A binder for this target faced a mixed surface. The target was a cupin domain-containing protein from Alicyclobacillus, shown here as a sequence that may be only one domain of it. Its site put acidic and basic side chains close together beside a small nonpolar patch, with a loop whose backbone was open to hydrogen bonding. A good binder had to match charge with charge, cover the nonpolar patch, and satisfy the loop, all at once.

Target sequence: MAKLVKTADLAWEPTNVEGIAGKSLIQFAEGTAKLIRLEPGARYPNHQHPKRTEYAYVLSGNAILTVGDEELEATVGDFLMFPTDTPHALANRSDGDAVLFVGAVYHSDTDH

The binder was a nanobody, a single antibody domain that reaches its target through three loops, CDR1 to CDR3. Its residues are numbered sequentially along the chain shown, not by an antibody scheme.

Starting nanobody: QVQLVESGGGSVQAGGSLRLSCAASGNTDILYAMGWFRQGPGKEREGVASINTRTGRTYYTDSVKGRFTISQDNAKNTIYLQMNSLKPEDTAMYFCAGDDDDLTPVFRVSAYKYWGRGTQVTVSS

Computed backbone of the complex, before any changes:
């Protein structure tokens, strides 16, 4: 069933993380999709999600992905896959907003 | 699987106080965001207060700021809503909600995967 969402018409809503706002697009049991906006200096602290694979695409601005001691700078057009077995963090260390599309696929528990 | 059970609802006169509790059970380690929503007679369900369970950061809607306080007891996997200076317009079914993603909008109903059955709060004038 096709559904067009004009994300420019959605309001940015606060999330439970300081300096990060979101626009929810898909919220199914099997997976999610959203936009996030990181204000300058915003940090999403170190975390991991063993039951889901997250991925992101940079729509504007710059973001720093930290995995262990490694830092990777992502810019417009870059795709990020977040490791499920290693804690990782995301930050905006620039002077402008960073906007990313973030998706997730939840791993099935059908074995149980 | 996560189960959320609310308690503490009841009837109170305007100006009074109530404290709601929401006990989480099951796989509670996945709950990064928790919050309270309410649905008044003939109205849509709306956000009230939210908490990031890892950092303790809280958010409140404007209509309850300064009157309501969300808090948590991580040892008991429980969040609370202290409601002070209650008004008749606070009358609603109050629902506890939780999600495994703290990067979703705090007051969007569709962003939360886990819900309790609700507890009624009635404020008489």
């Amino acid at each position: 069933m096709a559904k067009l969402v004009k994300t420019a018409d959605l309001a940015w809503e606060p999330t439970n993380v300081e300096g990060i706002a979101g626009k929810s697009l898909i919220q199914f049991a099997e997976g999610t999709a959203k936009l996030i906006r990181l204000e300058p200096g915003a940090r999403y602290p170190n975390h991991q999600h063993p039951k889901r694979t997250e991925y992101a695409y940079v729509l504007s601005g710059n973001a720093i992905l930290t995995v262990g001691d490694e830092e990777l700078e992502a810019t417009v057009g870059d795709f990020l896959m977040f490791p499920t077995d290693t804690p990782h963090a995301l930050a905006n260390r620039s002077d402008g907003d960073a906007v990313l599309f973030v998706g997730a696929v939840y791993h099935s528990d059908t074995d149980h | 699987q996560v189960q959320l059970v609310e308690s503490g609802g009841g009837s109170v006169q305007a100006g009074g106080s109530l404290r709601l509790s929401c006990a989480a059970s099951g796989n509670t380690d996945i709950l990064y965001a928790m919050g309270w929503f309410r649905q008044g007679p003939g109205k849509e369900r709306e956000g009230v207060a939210s908490i990031n369970t890892r950092t303790g950061r809280t958010y409140y809607t404007d209509s309850v700021k300064g009157r309501f306080t969300i808090s948590q007891d991580n040892a008991k996997n429980t969040i609370y809503l202290q409601m002070n200076s209650l008004k008749p317009e606070d009358t609603a079914m109050y629902f506890c909600a939780g999600d495994d993603d703290d990067l979703t909008p705090v007051f969007r109903v569709s962003a939360y995967k886990y819900w309790g059955r609700g507890t009624q709060v009635t404020v008489s004038s």

The acidic residues at the target site were Glu13, Glu18 and Glu54, the basic ones included Lys34 and Arg52, and Val17, Ile20 and Ile36 lay in the nonpolar patch with Tyr44 beside them. The open loop ran from Glu13 to Glu18. Structures and outcomes alike were computed, not measured: each verdict on binding is a forecast that rests on a modelled interface. Each design below changed the best design so far, which at first was the starting nanobody.

## Design 1: p.Ser110Asp

This substitution lay in CDR3, where the binder's Ser110 sat at the edge of the interface, only just within reach of the target's Gln27. In the p.Ser110Asp variant, recognition of the target was predicted to be about equal to that of the best design so far, so the substitution was not kept. Asp110 stayed just as marginal, and the binder's Arg108 now also packed against Glu13. A residue with so little contact probably had little to gain or lose.

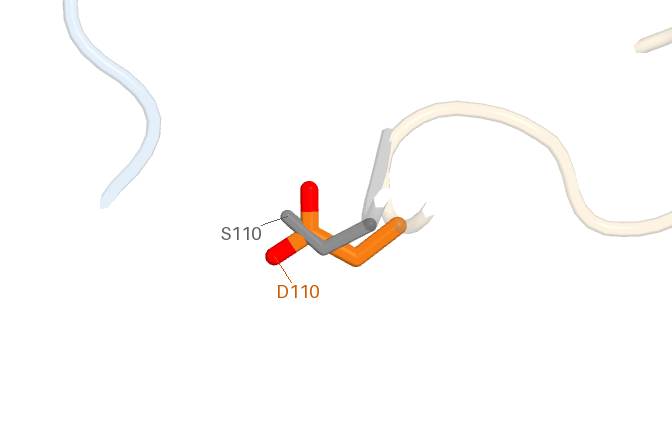
Close-up of p.Ser110Asp, with the old side chain in gray and the new one in orange; target residues would be blue, but none is close enough to be drawn. In every panel, a dashed line is a polar contact in that particular model; some don't hold up in repeat predictions, and the text doesn't count them.

## Design 2: p.Ser50Leu and p.Asp101Asn

In CDR2, the binder's Ser50 hydrogen-bonded to the target's Asn16. In CDR3, Asp101 formed salt bridges with Lys34 and Arg52, though it also sat near the like-charged Glu54. The pair was scored, and the predicted verdict was strongly detrimental; neither substitution was carried forward. The model gave no reliable placement for the complex, so there were no new contacts to read. Asn is close to Asp in size but has no charge to offer Lys34 and Arg52, which may have contributed. The two effects could not be separated.

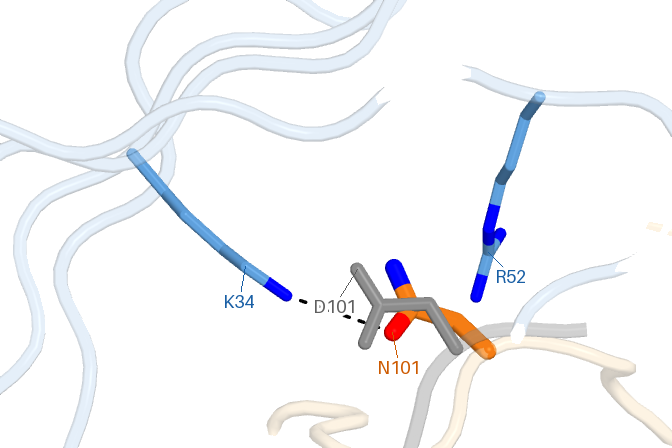
Close-up of p.Asp101Asn, with the target's Lys34 and Arg52.

## Design 3: p.Asp101Glu, p.Asp102Asn and p.Leu103Phe

Three neighbours in CDR3 changed together. Asp101 held Lys34 and Arg52 through salt bridges. Asp102 shared a backbone-to-backbone hydrogen bond with Asn16, packed against Val17 and Tyr44, and hydrogen-bonded to Tyr44. Leu103 filled the patch made by Val17, Ile20 and Tyr44. Given all three substitutions, the binder would likely bind the target much worse, and the best design so far stood. Again the modelled pose could not be trusted. Phe is bulkier than Leu and may have fitted the patch poorly, but no single change could be blamed.

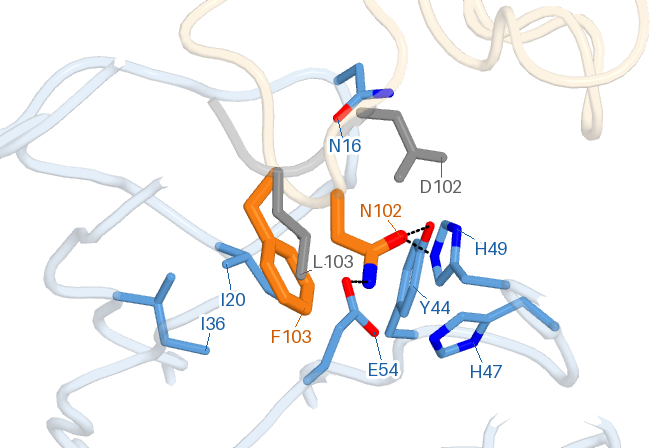
Close-up of p.Asp102Asn and p.Leu103Phe, with target residues including Asn16, Ile20, Ile36 and Tyr44.

## Design 4: p.Tyr32Asp, p.Arg57His and p.Tyr59Gly

In CDR1, Tyr32 hydrogen-bonded to the backbone of Gln48 and packed on His49. In CDR2, Arg57 paired with Glu18 in a salt bridge, and Tyr59 lay against Pro14. Together these substitutions were expected to weaken the complex with the target, and none was kept. Asp32 found a hydrogen bond to His49 and a salt bridge with Arg52, and His57 packed on Asn16, Val17 and Pro45. Gly59 made no lasting contact, and Ser50 lost its hydrogen bond to Asn16. With no side chain, Gly could not cover Pro14, a plausible part of the loss.

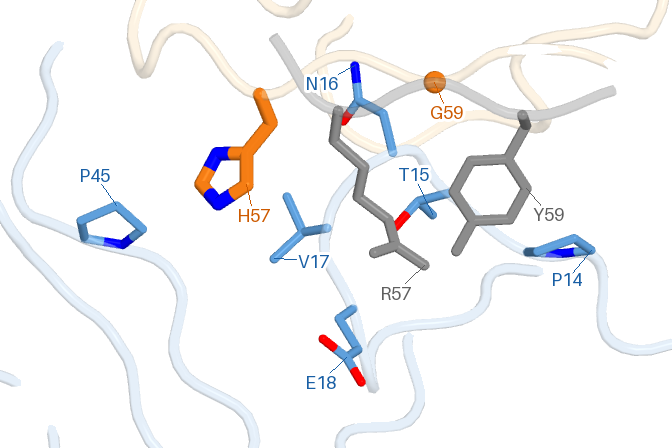
Close-up of p.Arg57His and p.Tyr59Gly, with target residues including Pro14, Asn16, Val17 and Glu18.

## Design 5: p.Thr104Asn, p.Pro105Ile and p.Val106Ser

All three lay in CDR3. Thr104 made only light contact with the loop and Lys34. Pro105 packed on Glu13 and Ser24. Val106 shared a backbone-to-backbone hydrogen bond with Pro14 and packed on Pro14, Thr15 and Asn16. The variant's predicted grip on the target was far looser than before, so the best design so far was unchanged. No dependable pose emerged. Ser is smaller and more polar than Val, so it may have covered the loop less well, but the shared result left each substitution's part unknown.

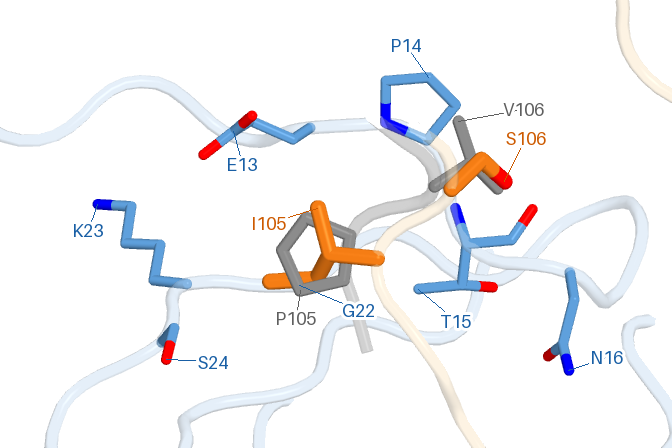
Close-up of p.Pro105Ile and p.Val106Ser, with target residues including Glu13, Pro14, Thr15 and Ser24.

## Design 6: p.Ala33Thr, p.Arg57Tyr and p.Asp102Glu

Ala33, in CDR1, made only light contact with Asn16. Arg57 held its salt bridge with Glu18, and Asp102 its hydrogen bonds to Asn16 and Tyr44. In this triple variant, recognition of the target was predicted to be better than in the best design so far, and all three substitutions were carried forward. Tyr57 gave up the salt bridge but packed across Asn16, Val17 and Glu18. Glu102 kept the backbone hydrogen bond to Asn16 and the packing on Tyr44, while Thr33 still touched Asn16 only lightly. The broad aromatic ring at 57 may have helped, though the three were never tested apart.

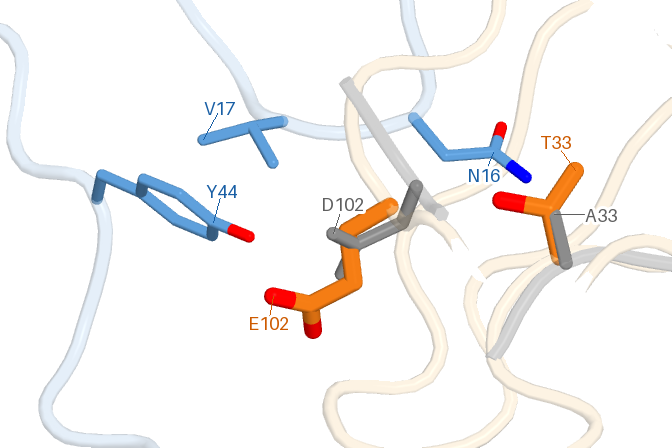
Close-up of p.Ala33Thr and p.Asp102Glu, with the target's Asn16, Val17 and Tyr44.

## Design 7: p.Pro105His and p.Arg108Tyr

Both CDR3 residues met Glu13: Pro105 by packing, Arg108 by packing and a salt bridge. The pair was scored, and the predicted verdict was detrimental; neither was kept. His105 moved to Gly22, Lys23 and Ser24, and Tyr108 packed on Ser24. Glu102 gained contacts with His47 and His49, but Tyr32 lost its hold on Gln48 and His49. Tyr has no positive charge to pair with Glu13, a likely cost, although His105 may have shared the blame.

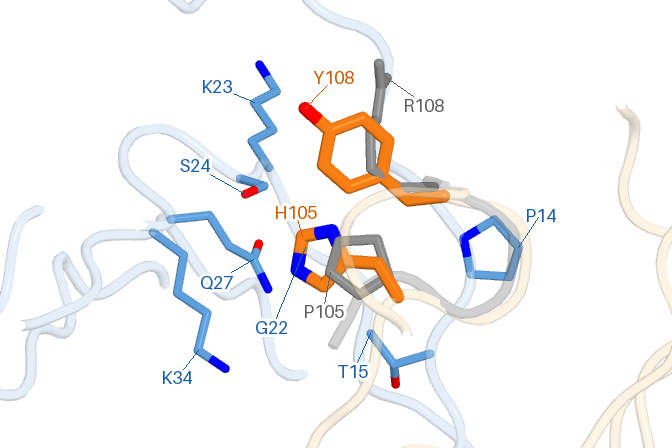
Close-up of p.Pro105His and p.Arg108Tyr, with target residues including Gly22, Lys23, Ser24 and Gln27.

## Design 8: p.Ile51Val

In CDR2, Ile51 used its backbone to hydrogen-bond to Asn16. Given this substitution, the binder would likely bind the target no differently, and Ile51 stayed. Val51 kept the same backbone hydrogen bond. Val is only slightly smaller than Ile and equally nonpolar, which fits the small effect.

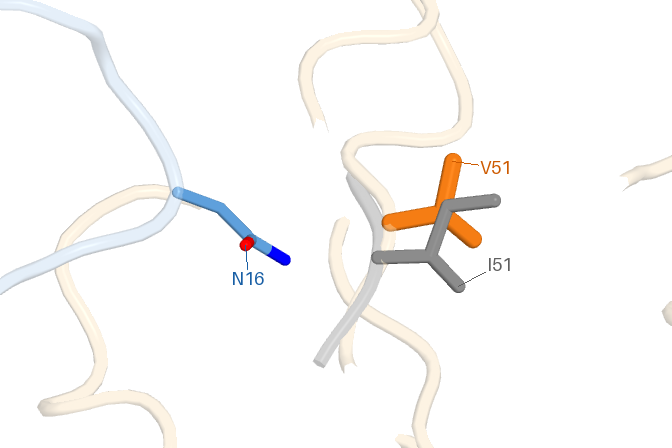
Close-up of p.Ile51Val, with the target's Asn16.

## Design 9: p.Ser110Asp and p.Ala111Asn

Ser110 was still only grazing Gln27, while its CDR3 neighbour Ala111 hydrogen-bonded to Gln27 through its backbone. The two substitutions were expected to strengthen the complex with the target, and both were carried forward. Asp110 remained marginal, Asn111 hydrogen-bonded to Ser24, and the backbone of Leu103 gained a hydrogen bond to Lys34. Asn brought a polar side chain that Ala lacks, a possible source of the gain, but the pair was judged only together.

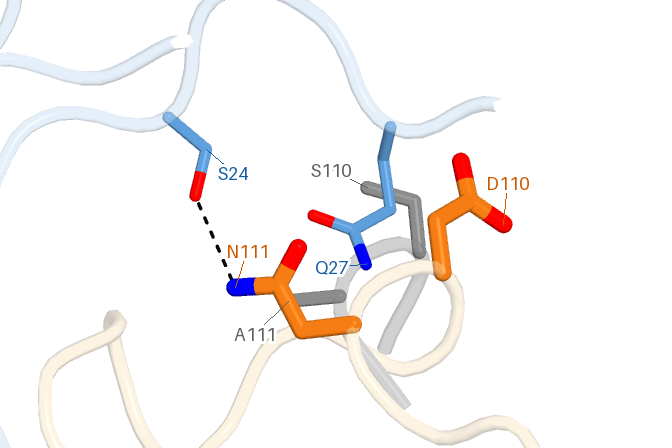
Close-up of p.Ser110Asp and p.Ala111Asn, with the target's Ser24 and Gln27.

## Design 10: p.Glu102Leu and p.Asp110Ser

Glu102 shared a backbone-to-backbone hydrogen bond with Asn16 and packed on Val17 and Tyr44. Asp110 grazed Gln27. The variant's predicted grip on the target was looser than before, and both residues were retained. Leu102 packed on Val17, Tyr44 and Pro45, but its hydrogen bond to Asn16 was gone; Ser110 grazed Gln27 as Asp110 had. Extra nonpolar contact probably did not make up for the missing hydrogen bond, though the change at 110 was not ruled out.

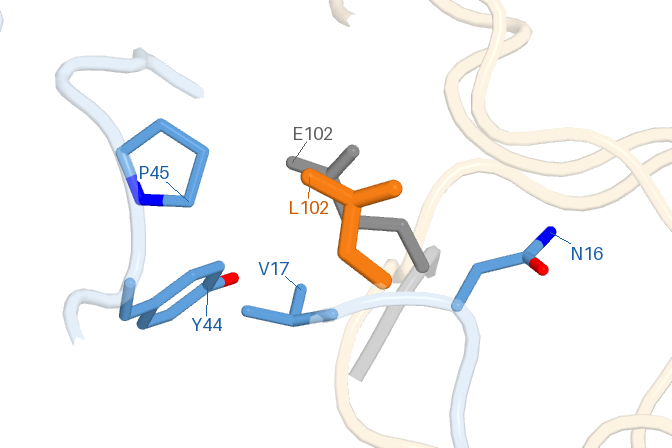
Close-up of p.Glu102Leu, with the target's Asn16, Val17, Tyr44 and Pro45.

## Design 11: p.Val106Ile

Val106 still hydrogen-bonded, backbone to backbone, with Pro14 and packed on Pro14, Thr15 and Asn16. In the p.Val106Ile variant, recognition of the target was predicted to be about equal to that of the best design so far, and Val106 stayed. Ile106 reproduced every one of those contacts. The two side chains are alike in shape and polarity, so they were probably interchangeable here.

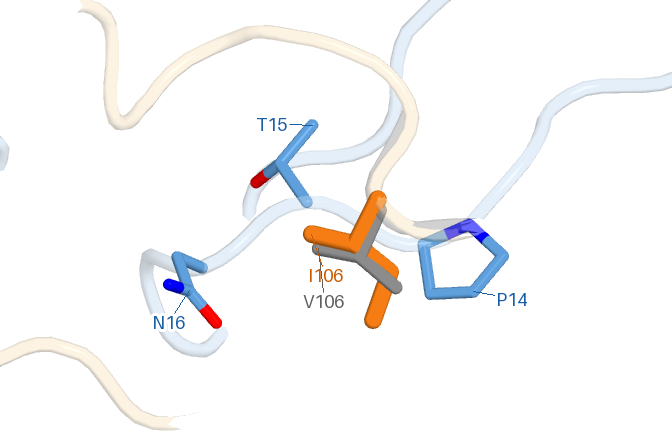
Close-up of p.Val106Ile, with the target's Pro14, Thr15 and Asn16.

## Design 12: p.Tyr57Arg, p.Thr104Asn and p.Arg108Thr

Tyr57 packed on Asn16, Val17 and Glu18. Thr104 lightly touched several residues, among them Lys34, and Arg108 held Glu13 through a salt bridge. The three were scored together, and the predicted verdict was detrimental; none was kept. Arg57 formed a salt bridge with Glu18 and Asn104 a hydrogen bond to Lys34, but Thr108 made no lasting contact and Leu103 lost its backbone hydrogen bond to Lys34. Thr is short and uncharged, so it could not replace the Arg108 salt bridge, which may explain part of the loss.

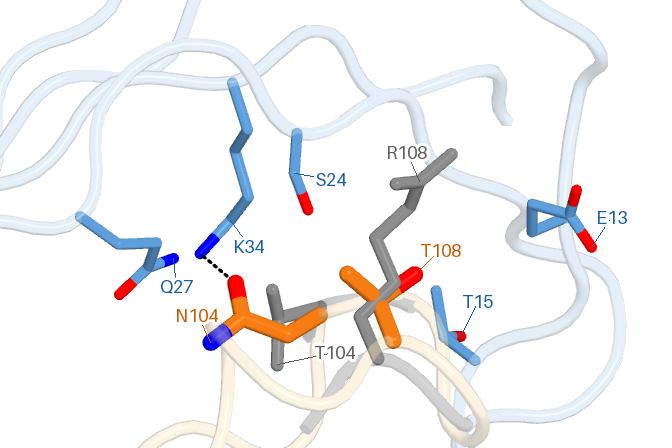
Close-up of p.Thr104Asn and p.Arg108Thr, with target residues including Glu13, Ser24, Gln27 and Lys34.

## Design 13: p.Asp100Tyr and p.Val106Pro

Asp100, early in CDR3, met Arg52 through a salt bridge and a backbone hydrogen bond, and also hydrogen-bonded to the target's Tyr106. The binder's own Val106 held Pro14, Thr15 and Asn16. Given both substitutions, the binder would likely bind the target much worse, and neither was carried forward. The model offered no reliable pose. Tyr has no negative charge to pair with Arg52, a possible factor, but Pro106 could equally have been at fault.

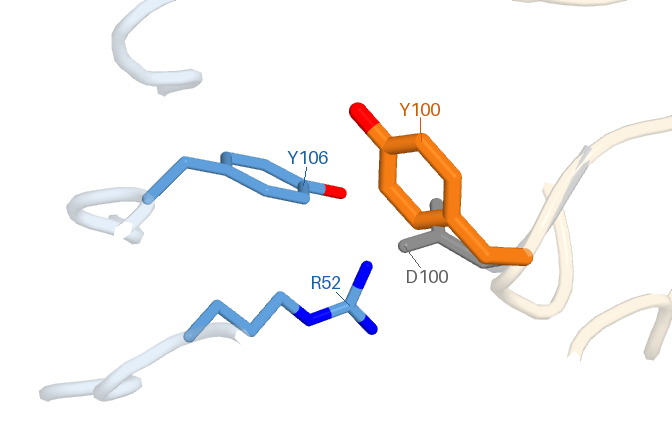
Close-up of p.Asp100Tyr, laid onto the earlier design's pose, with the target's Arg52 and Tyr106.

## Design 14: p.Asp101Tyr

Asp101 bridged Lys34 and Arg52, with Glu54 close by. This substitution, made alone, was expected to weaken the complex with the target, and Asp101 was retained. Tyr101 packed on Arg52, Glu54 and Ala104 and hydrogen-bonded to Glu54, so it was hardly idle. It had no negative charge for the two basic residues, however, and that loss probably outweighed the new contacts.

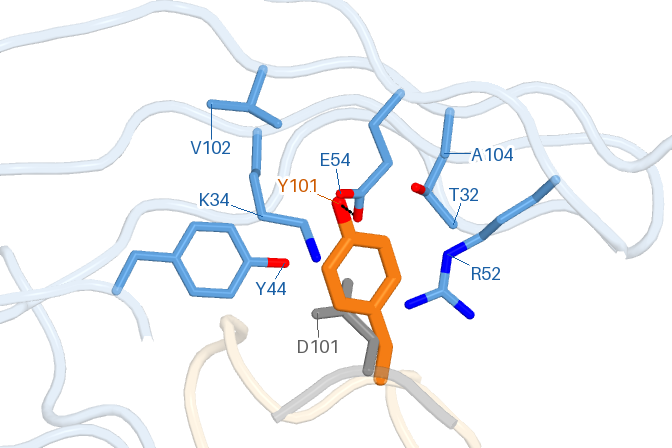
Close-up of p.Asp101Tyr, with target residues including Lys34, Arg52, Glu54 and Ala104.

## Design 15: p.Pro105Ile

Pro105 packed on Glu13, Gly22 and Lys23. The p.Pro105Ile variant's predicted grip on the target was tighter than before, and the substitution was carried forward. Ile105 kept those contacts and added Ser24. Elsewhere, Asp101 gained a hydrogen bond to the target's Tyr106 and Glu102 packed on His47, while Ser50 and Ile51 lost their hydrogen bonds to Asn16. The longer nonpolar side chain probably covered this spot more fully.

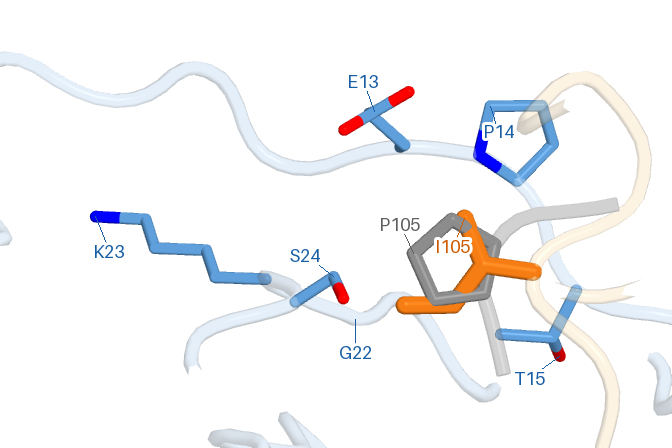
Close-up of p.Pro105Ile, with target residues including Glu13, Gly22, Lys23 and Ser24.

## Design 16: p.Tyr57His, p.Leu103Ala and p.Thr104Ser

Tyr57 covered Asn16, Val17 and Glu18. Leu103 packed on Thr15, Val17, Ile20, Ile36 and Tyr44, and Thr104 hydrogen-bonded to Asn16 through its backbone. In this variant, recognition of the target was predicted to be far poorer than in the best design so far, and all three substitutions were dropped. Ser104 kept its backbone hydrogen bonds, but His57 only grazed Glu18, and Ala103 packed on Tyr44 alone. Ala is probably too small to fill the nonpolar patch, though His57 may have added to the loss.

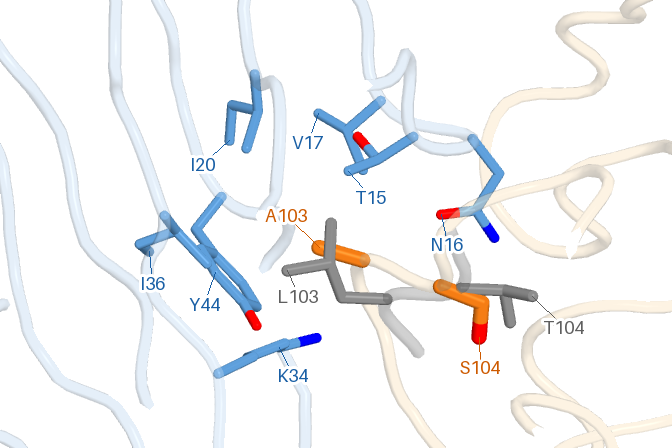
Close-up of p.Leu103Ala and p.Thr104Ser, with target residues including Val17, Ile20, Ile36 and Tyr44.

## Design 17: p.Val106Trp

Val106 was again the residue holding Pro14, Thr15 and Asn16. The substitution was scored alone, and the predicted verdict was detrimental, so Val106 stayed. Trp106 kept all the old contacts and added a hydrogen bond to the backbone of Thr15, so its own contacts did not explain the result. Thr33 stopped packing on Asn16, and Asp101 lost its hydrogen bond to the target's Tyr106. The much larger side chain may have disturbed its surroundings.

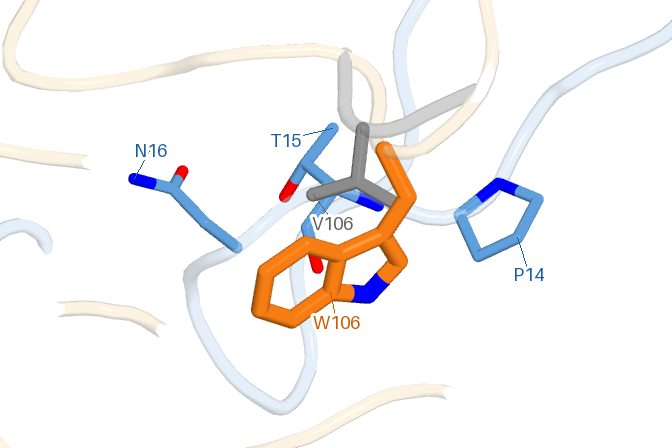
Close-up of p.Val106Trp, with the target's Pro14, Thr15 and Asn16.

## Design 18: p.Tyr59Ile

Tyr59, in CDR2, packed on Pro14. Given this substitution, the binder would likely bind the target about as well as before, and Tyr59 was retained. Ile59 also packed on Pro14, joined there by the binder's Phe107. Covering Pro14 probably mattered more here than having an aromatic ring.

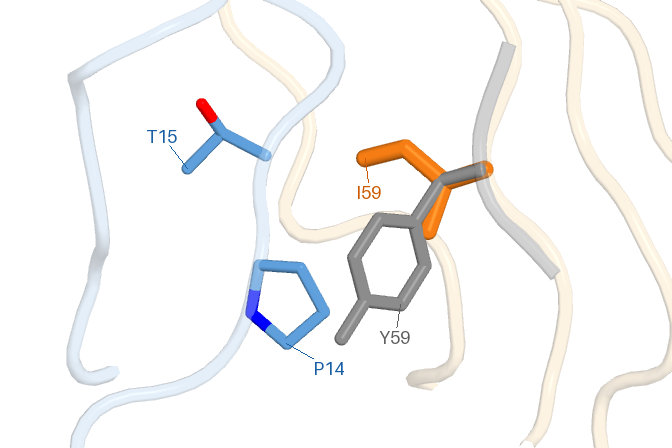
Close-up of p.Tyr59Ile, with the target's Pro14 and Thr15.

## Design 19: p.Tyr57Glu and p.Val106Ile

Tyr57 lay over Asn16, Val17 and Glu18, and Val106 over Pro14, Thr15 and Asn16. The pair was expected to weaken the complex with the target, and neither was kept. Ile106 matched Val106 contact for contact, but Glu57 was left close to Glu18, and Asp101 lost its hydrogen bond to the target's Tyr106. Two negative charges side by side probably repelled each other.

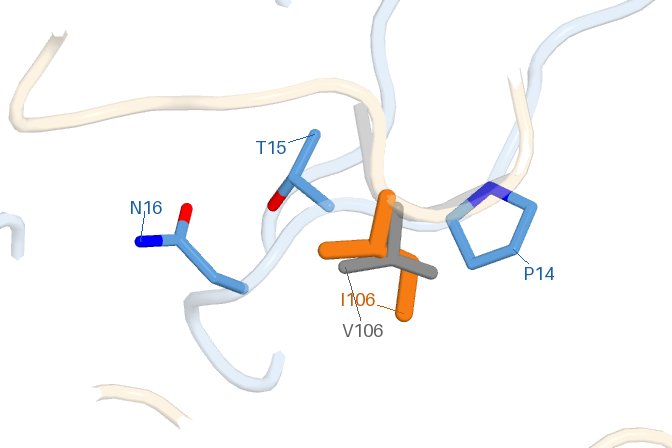
Close-up of p.Val106Ile, with the target's Pro14, Thr15 and Asn16.

## The overall best design

The best design overall was the one reached with p.Pro105Ile. It also carried p.Ala33Thr, p.Arg57Tyr, p.Asp102Glu, p.Ser110Asp and p.Ala111Asn, and it was predicted to bind far better than the starting nanobody.

Final nanobody: QVQLVESGGGSVQAGGSLRLSCAASGNTDILYTMGWFRQGPGKEREGVASINTRTGYTYYTDSVKGRFTISQDNAKNTIYLQMNSLKPEDTAMYFCAGDDDELTIVFRVDNYKYWGRGTQVTVSS

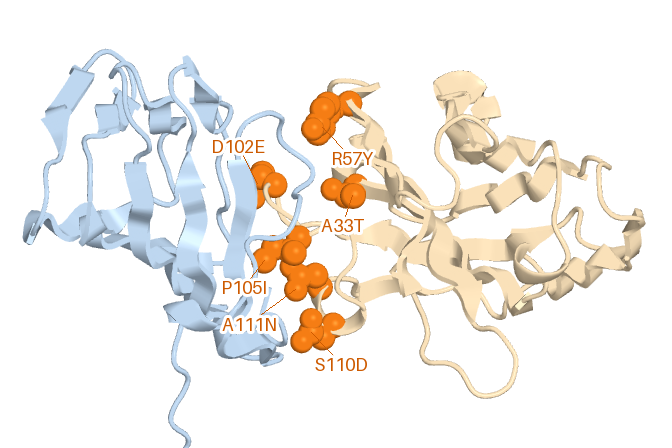
The whole final complex, with the target in pale blue, the binder in pale orange, and the side chains that differ from the start as orange spheres.

## What this target wants from a binder

The predictions favored a CDR3 that does most of the work. At 101 they favored Asp, facing Lys34 and Arg52: Tyr alone was worse, and Asn and Glu failed in company. Asp at 100 and an acidic residue at 102 also looked worth keeping, though the evidence there came from combined substitutions.

Position 103 called for a nonpolar side chain that fills the patch around Val17, Ile20 and Ile36. Leu was the best found; Phe and Ala both appeared in heavily losing sets, so size probably matters. At 105, Ile was favored over Pro on its own evidence. At 106, Val and Ile served equally, while Trp was worse.

Arg at 108 suited Glu13, and both uncharged replacements came in losing sets. In CDR2, Tyr at 57 did best beside Glu18, with Arg, His and Glu all appearing in weaker designs, and 59 accepted Tyr or Ile over Pro14. Asn at 111 arrived in a winning pair with Asp110, which had made no difference by itself in the starting nanobody.

The predictions advised against removing negative charge near Arg52, placing it beside Glu18, or trimming the side chain at 103. They also suggested that new contacts alone are a poor guide: Tyr101 and Trp106 both made them, and both were predicted to bind worse.